An arginine on a helix of the target, a PIN domain protein, is the most distinctive residue of this site. Its long side chain offers both a surface to pack against and a charged tip for hydrogen bonds. Around it lie leucines, isoleucines, a glutamate, an asparagine and a phenylalanine.

Target sequence: MNKTKQRAYIDTSVTGGCEDEEFRSWSIQLFEEFRQGLKTAVVSNLTRREIEGAPESVKNILLSIPLTNIENVFLTEEAESLAQNYIDDRAVGARHITDAQHIAIASVERVDVLVSWNFRHIVNIDRIHAFNSVNLKLGYHMLEIRSPREVIHEKEV

The starting design is a 67-residue helical minibinder: STEEAAEAFYHRARRGEVTREELERMVRRLIREEKVILLQLALEGALEGGAIPDAEEARRLVEKEAQ

Predicted structure:
Amino acid sequence: MNKTKQRAYIDTSVTGGCEDEEFRSWSIQLFEEFRQGLKTAVVSNLTRREIEGAPESVKNILLSIPLTNIENVFLTEEAESLAQNYIDDRAVGARHITDAQHIAIASVERVDVLVSWNFRHIVNIDRIHAFNSVNLKLGYHMLEIRSPREVIHEKEV
Amino acid sequence: STEEAAEAFYHRARRGEVTREELERMVRRLIREEKVILLQLALEGALEGGAIPDAEEARRLVEKEAQ
Repeated sequence: MNKTKQRAYIDTSVTGGCEDEEFRSWSIQLFEEFRQGLKTAVVSNLTRREIEGAPESVKNILLSIPLTNIENVFLTEEAESLAQNYIDDRAVGARHITDAQHIAIASVERVDVLVSWNFRHIVNIDRIHAFNSVNLKLGYHMLEIRSPREVIHEKEV
Repeated sequence: STEEAAEAFYHRARRGEVTREELERMVRRLIREEKVILLQLALEGALEGGAIPDAEEARRLVEKEAQ
């Protein structure tokens, strides 16, 4: 297996965006890139849990990705510890621990990019700087954080 | 919980540490409980670890246990 594909961590907002009138075209395009194998979809147990409770149409979007194009990751003790450091440094409020956990998993797993529609707590310049300040202090690499619009290919083959 | 059981199964399965019987039992449970996302996870672990040889055989197992 060639492992040169971009590893893109997706939170639940990306899959749900396929059903959202505002975000639909970009989310659908991103999932097409996962299906074609242009990118590997990195899916955590947090994301799986929420999608399991979602409408059938949302579940079918995730299920449409070939298994060779999905990477399964998990909220480990290391990721829980890092998420708590984001809270302690006030990169995000304690009531938003799930957002911190997504970022922590992506950081621990060293994905190429975290992709999300959550502009309030994730895809936000001040938040990105704060998360990455914690990452660098603790010896992690900087995490690329982008919206689906910023990562899709505009011209399809 | 079913999620915890499926995740534990996935990790054992990808290491080659589950039997075909254990796989069949997990698949039956996940189908009965309508956990399609966890079913995908369990099958991926089984494929990676060799408890099931390929995706076609995985599909046959799912059909069998859904009866």

All structures and binding effects here are computed estimates, untested by experiment. Each design is made from the running best and compared with it, beginning with the starting design.

## Design 1: I37D

The substitution is I37D, and the predicted verdict is strongly destabilizing for binding. Binder Ile37, near the start of helix 3, nestles among target Arg48, Ile51, Glu52, Lys59, Leu62 and Leu63. With aspartate there, no reliable bound structure emerges. The likely reason is that a carboxylate must shed water to enter this largely hydrocarbon-lined pocket and gets little in return.

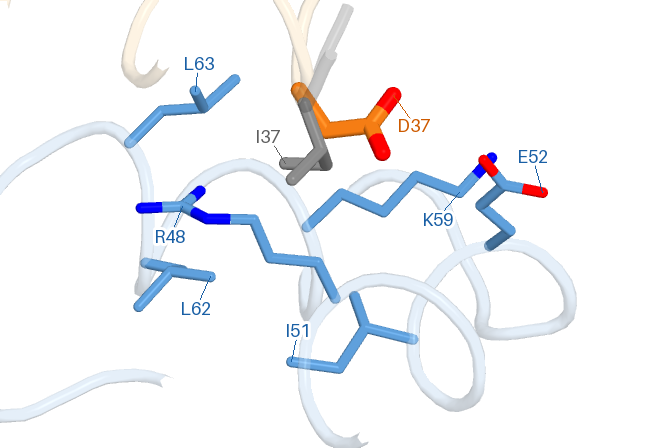
I37D among target Arg48, Ile51, Glu52, Lys59, Leu62 and Leu63, with the old side chain gray, the new one orange and target residues blue. In every panel, a dashed line is a polar contact in that particular model; a bond that most other predictions lack is treated as absent in the text.

## Design 2: L41Q

For L41Q, the model expects binding to fall sharply. Binder Leu41, a turn further along helix 3, rests against target Arg48 and Asn72, whereas the glutamine variant cannot be placed on the target with confidence. In this background, the interface may depend on leucine's nonpolar packing. The starting design remains the running best.

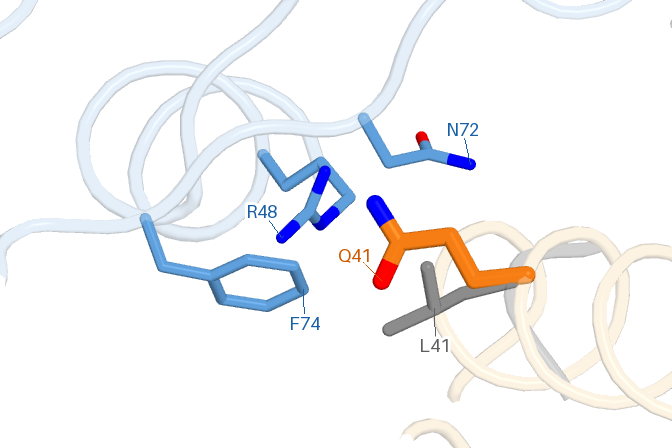
L41Q laid onto the earlier design's pose, beside target Arg48, Asn72 and Phe74.

## Design 3: V36I

Consider V36I. Relative to the running best, predicted affinity is about the same. Binder Val36 opens helix 3, touching target Leu63 and making a backbone hydrogen bond to target Glu52. Isoleucine keeps both interactions and also reaches target Lys59. The extra carbon apparently adds little, and the substitution is not kept.

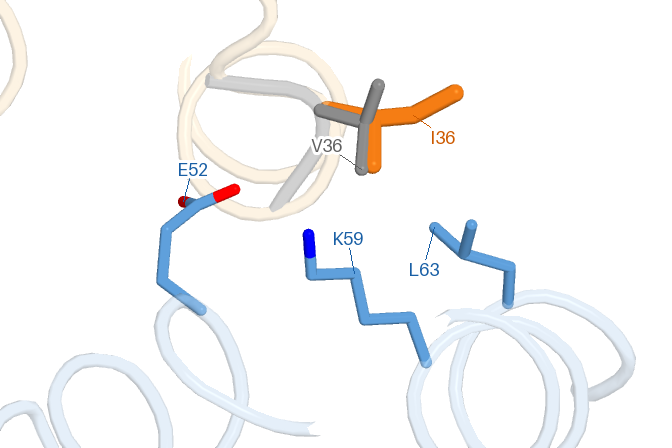
V36I with target Glu52, Lys59 and Leu63.

## Design 4: V36P

The computed annotation for V36P is strongly affinity-enhancing. Proline preserves the contact with target Leu63 but, lacking a backbone NH, gives up the hydrogen bond to target Glu52. Further along the helix, binder Gln40 leaves target Leu67 and hydrogen-bonds to the backbone of target Leu62, while binder Glu44 gains packing against target Ile70.

Proline restricts the backbone and is often favorable in the first turn of a helix. It plausibly holds helix 3 in a shape ready for binding, which could outweigh the lost bond. V36P is carried forward.

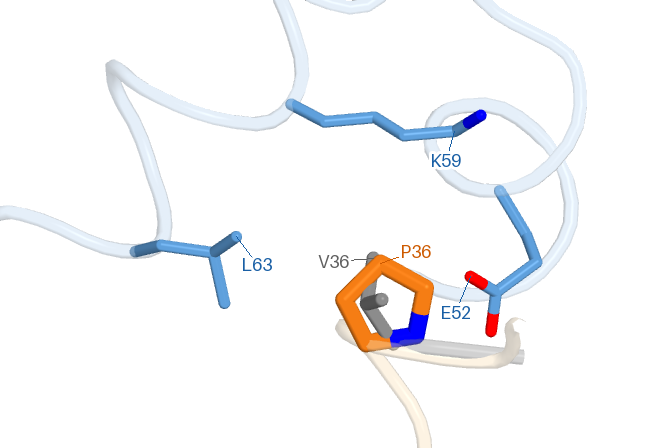
V36P with target Glu52, Lys59 and Leu63.

## Design 5: E7P

Put simply, E7P is predicted to make this binder stick to the target much less tightly. Binder Glu7, in helix 1, lies against target Phe74, which proline only grazes. Binder Glu3 also loses its salt bridge with target Arg49, and new polar contacts from helix 3 to target Arg48 do not compensate. Unlike position 36, position 7 lies well inside a helix, where proline probably disrupts the backbone hydrogen bonding.

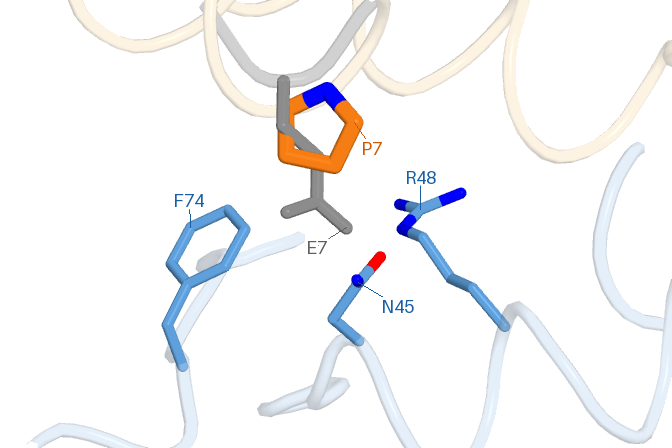
E7P with target Asn45, Arg48 and Phe74.

## Design 6: H11V

Variant H11V is annotated by the model as affinity-lowering. Binder His11, on the same face of helix 1, also leans on target Phe74, while valine makes no lasting contact. The salt bridge with target Arg49 passes from binder Glu3 to Glu7, and the Gln40 and Glu44 contacts gained with V36P disappear. Valine is presumably too short to replace a ring lying against another ring. His11 stays.

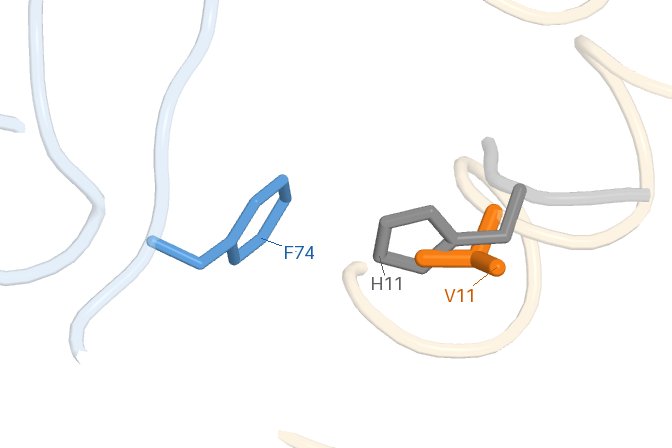
H11V beside target Phe74.

## Design 7: I37A

The substitution is I37A, and the computed verdict is strongly destabilizing for binding. Where isoleucine fills the target pocket, alanine touches only Arg48, through packing and a backbone hydrogen bond. Target Glu52 loses its hydrogen bonds from the binder backbone at positions 37 and 38, along with its contact with binder Lys35. Read with I37D, this suggests that avoiding charge is insufficient: the pocket also needs nonpolar bulk.

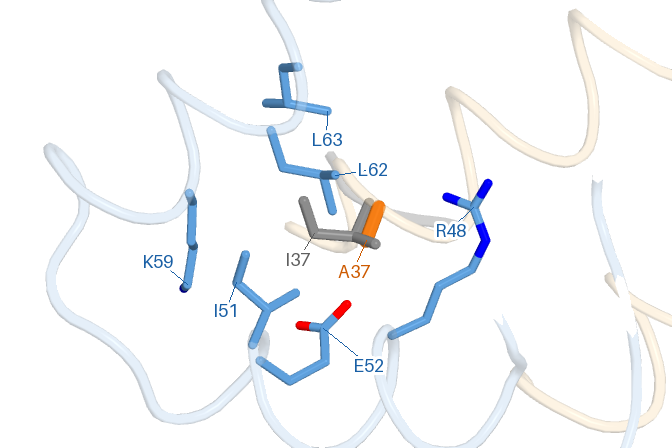
I37A among target Arg48, Ile51, Glu52, Lys59, Leu62 and Leu63.

## Design 8: L41Q with Pro36

For L41Q, now made in the binder carrying Pro36, the model expects binding to rise. Glutamine retains leucine's packing against target Arg48 and Asn72, hydrogen-bonds to that arginine and reaches target Phe74. Binder Leu43 takes over from Glu44 in touching target Leu67. An amide seems well suited to these partly polar surroundings.

The same substitution fares very poorly in design 2, and the backgrounds differ only at position 36. Perhaps glutamine pays off only once proline has steadied the helix. Gln41 joins Pro36 in the running best.

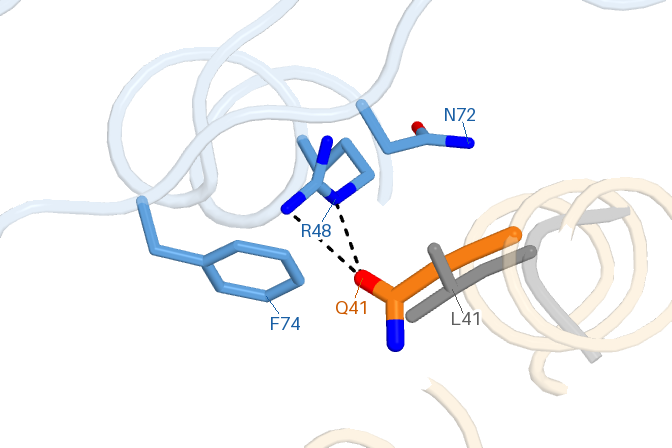
L41Q with target Arg48, Asn72 and Phe74.

## Design 9: K35F and Q41L

Consider K35F with Q41L. Relative to the running best, predicted affinity is greatly lowered. In the loop before helix 3, binder Phe35 touches target Glu52 as lysine does, but offers it no complementary charge. Binder Leu41 gives up the hydrogen bond to target Arg48 and the contact with target Phe74. Binder Pro36, Gln40 and Leu43 also lose their respective contacts with target Leu63, Leu62 and Leu67. Undoing design 8 probably contributes, but the share due to each substitution is unknown, and neither is kept.

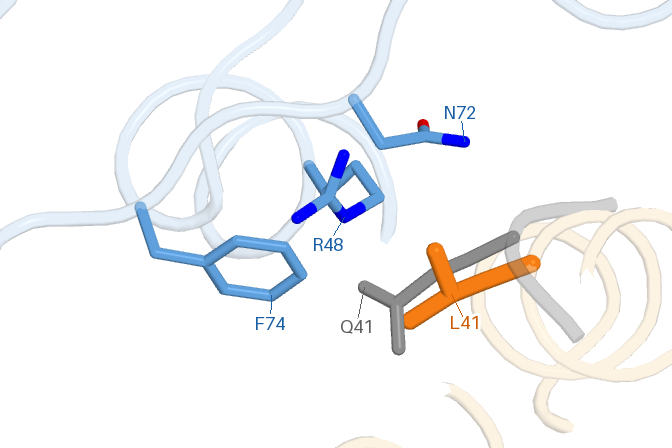
Q41L with target Arg48, Asn72 and Phe74.

## Design 10: E7M and L38A

The predicted annotation for E7M with L38A is strongly affinity-reducing. In the running best, binder Glu7 meets target Phe74, and the backbone of binder Leu38, in helix 3, hydrogen-bonds to target Glu52. The variant yields no trustworthy complex. These contacts do not explain why, since methionine could still pack and alanine has the same backbone groups. Neither substitution can be singled out.

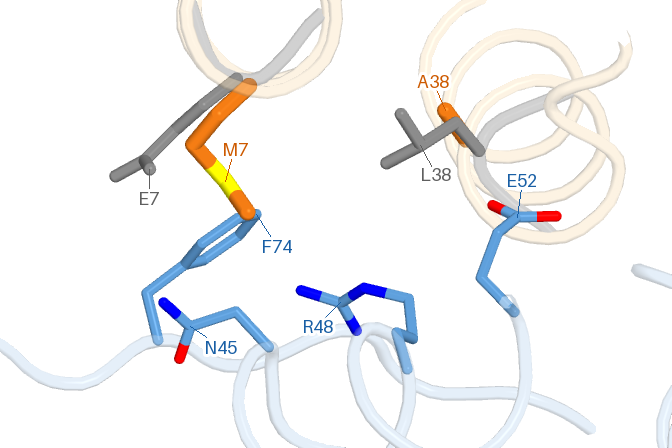
E7M and L38A laid onto the earlier design's pose, with target Asn45, Arg48, Glu52 and Phe74.

## Design 11: Y10T

Put simply, Y10T is expected to make this binder hold the target far less tightly. Binder Tyr10 extends from helix 1 to lie against target Asn72 and Phe74. With threonine, the binder's placement becomes uncertain. A short, branched side chain probably cannot span the same gap, even though it too carries a hydroxyl.

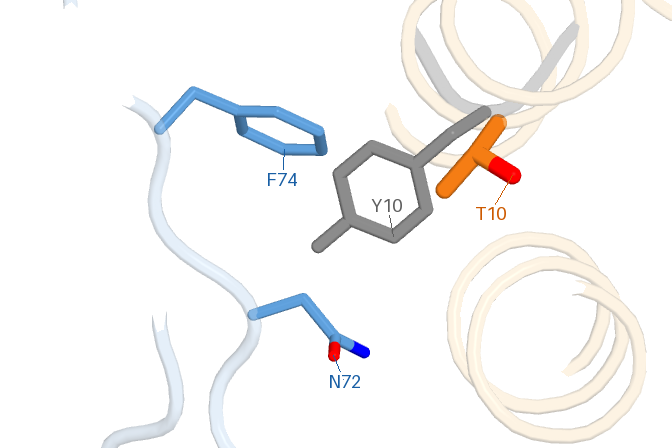
Y10T laid onto the earlier design's pose, beside target Asn72 and Phe74.

## Design 12: Y10E

Variant Y10E is predicted to be strongly affinity-lowering. Again, tyrosine's packing against target Asn72 and Phe74 gives way to a complex that cannot be modeled confidently. Glutamate is longer than threonine and more comfortable in a helix, so the simplest inference from both designs is that the broad aromatic ring matters. Binder Tyr10 stays.

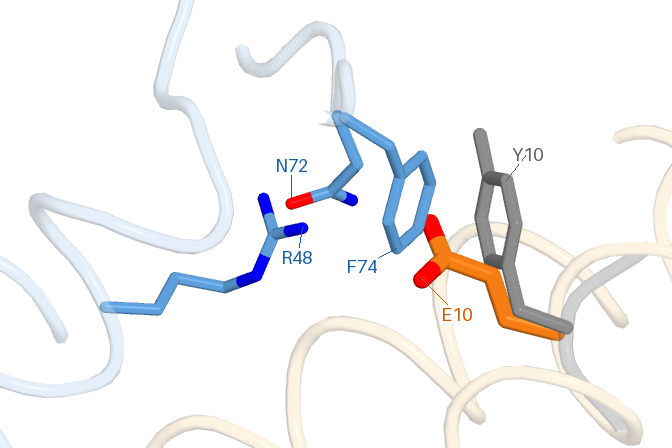
Y10E laid onto the earlier design's pose, with target Arg48, Asn72 and Phe74.

## Design 13: E44R

The substitution is E44R, and the modeled verdict is strongly destabilizing for binding. Binder Glu44 reaches from helix 3 to hydrogen-bond with Asn72 on a target strand. The arginine variant settles into no dependable arrangement. It replaces a hydrogen-bond acceptor with a bulkier donor and may bring positive charge near target Arg48, either of which could be costly.

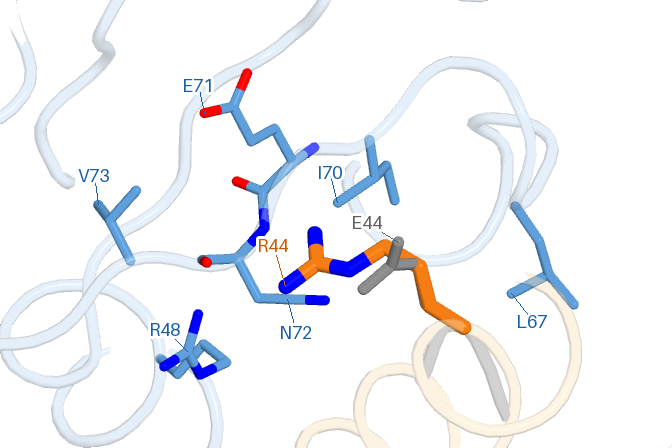
E44R laid onto the earlier design's pose, with target Arg48, Leu67, Ile70 and Asn72 among the residues drawn.

## Design 14: L38R and E44D

For L38R with E44D, the model expects binding to fall steeply. The original binder residues hydrogen-bond to target Glu52 and Asn72 respectively, Leu38 through its backbone. The variant has no convincing bound structure. Aspartate may be too short to reach its partner, or arginine may disturb the start of helix 3, but the paired change cannot distinguish these explanations. The running best is unchanged.

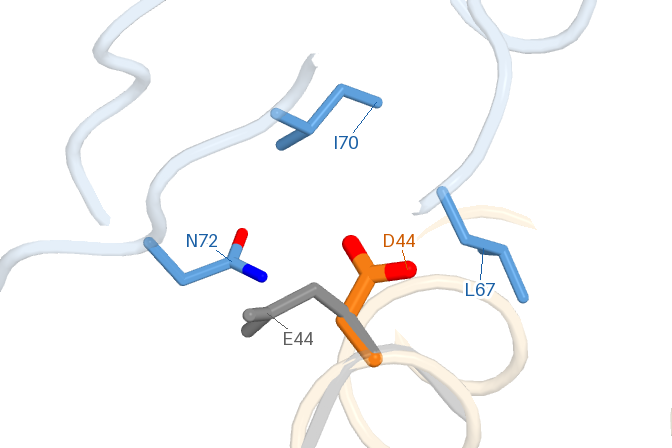
E44D laid onto the earlier design's pose, with target Leu67, Ile70 and Asn72.

## Design 15: P36E

Consider P36E. Relative to the running best, computed affinity is much lower. Binder Glu36 keeps proline's contact with target Leu63, restores the backbone hydrogen bond to target Glu52 and forms a salt bridge with target Lys59. However, it also sits near the like charge of target Glu56, and the hydrogen bond to target Arg48 shifts from binder Gln41 to Gln40. Repulsion and the loss of proline's rigidity plausibly outweigh the added interactions. Pro36 stays.

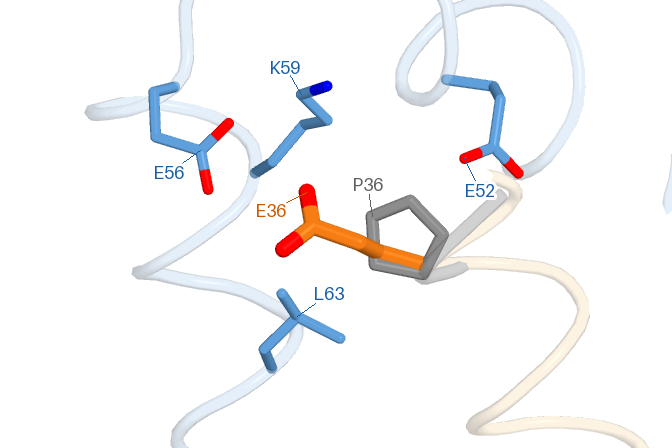
P36E with target Glu52, Glu56, Lys59 and Leu63.

## Design 16: P53K and A55D

The computed annotation for P53K with A55D is affinity-enhancing. Binder position 53, in a loop, makes no persistent target contact as either proline or lysine. Binder Ala55, in helix 4, makes none either, but Asp55 rests against target Pro66 and Leu67 and hydrogen-bonds to the latter's backbone. Binder Leu47 gains contact with target Thr68. Meanwhile, target Arg48 trades its hydrogen bond with binder Gln41 for bonds with Gln40 and the backbone of Ile37.

A carboxylate is a natural partner for an exposed backbone NH, so the interface may benefit from spreading onto this target loop. The change at position 53 could help by reshaping the binder's own loop, however, so the credit belongs to the pair. Both are kept.

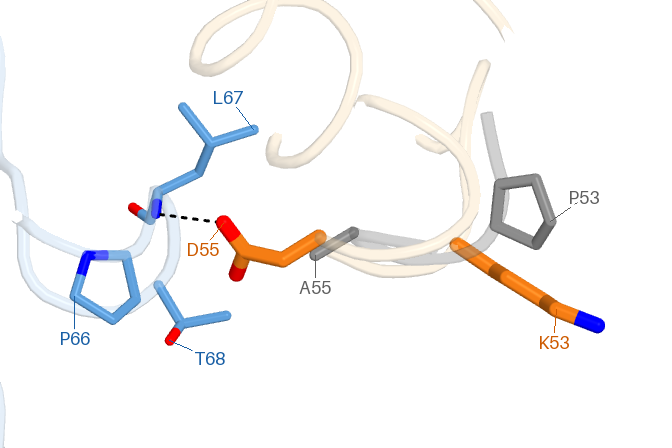
A55D and P53K with target Pro66, Leu67 and Thr68.

## What the target wants

Design 16 is the best overall. It carries V36P, L41Q, P53K and A55D, and is predicted to bind far better than the starting design, with a confidently modeled interface.

Final sequence: STEEAAEAFYHRARRGEVTREELERMVRRLIREEKPILLQQALEGALEGGAIKDDEEARRLVEKEAQ

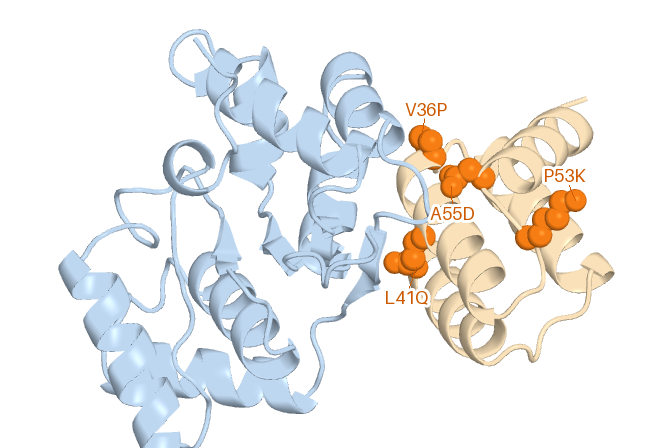
The whole final complex, with the target pale blue, the binder pale orange and the side chains that differ from the start as orange spheres.

The predictions favor an interface carried by binder helix 3. Position 37 wants a bulky nonpolar side chain, here isoleucine, for the pocket around target Ile51, Leu62 and Leu63, while the backbone at binder positions 37 and 38 engages target Glu52. Proline is the preferred residue tried at position 36, and with it in place, glutamine is favored over leucine at 41. Position 44 appears to want glutamate's reach and its ability to accept a hydrogen bond from target Asn72.

On binder helix 1, the predictions favor the rings of Tyr10 and His11, alongside Glu7, against target Phe74. Toward helix 4, they favor Lys53 and Asp55 together, with the aspartate meeting the target loop at Leu67.

They disfavor a small or acidic residue at binder position 37, loss of the rings at 10 and 11, proline within helix 1, glutamate at 36 and arginine at 44. Binder Lys35 and Leu38 change only in pairs that fare poorly, so keeping them is the cautious choice, although their individual roles remain unresolved.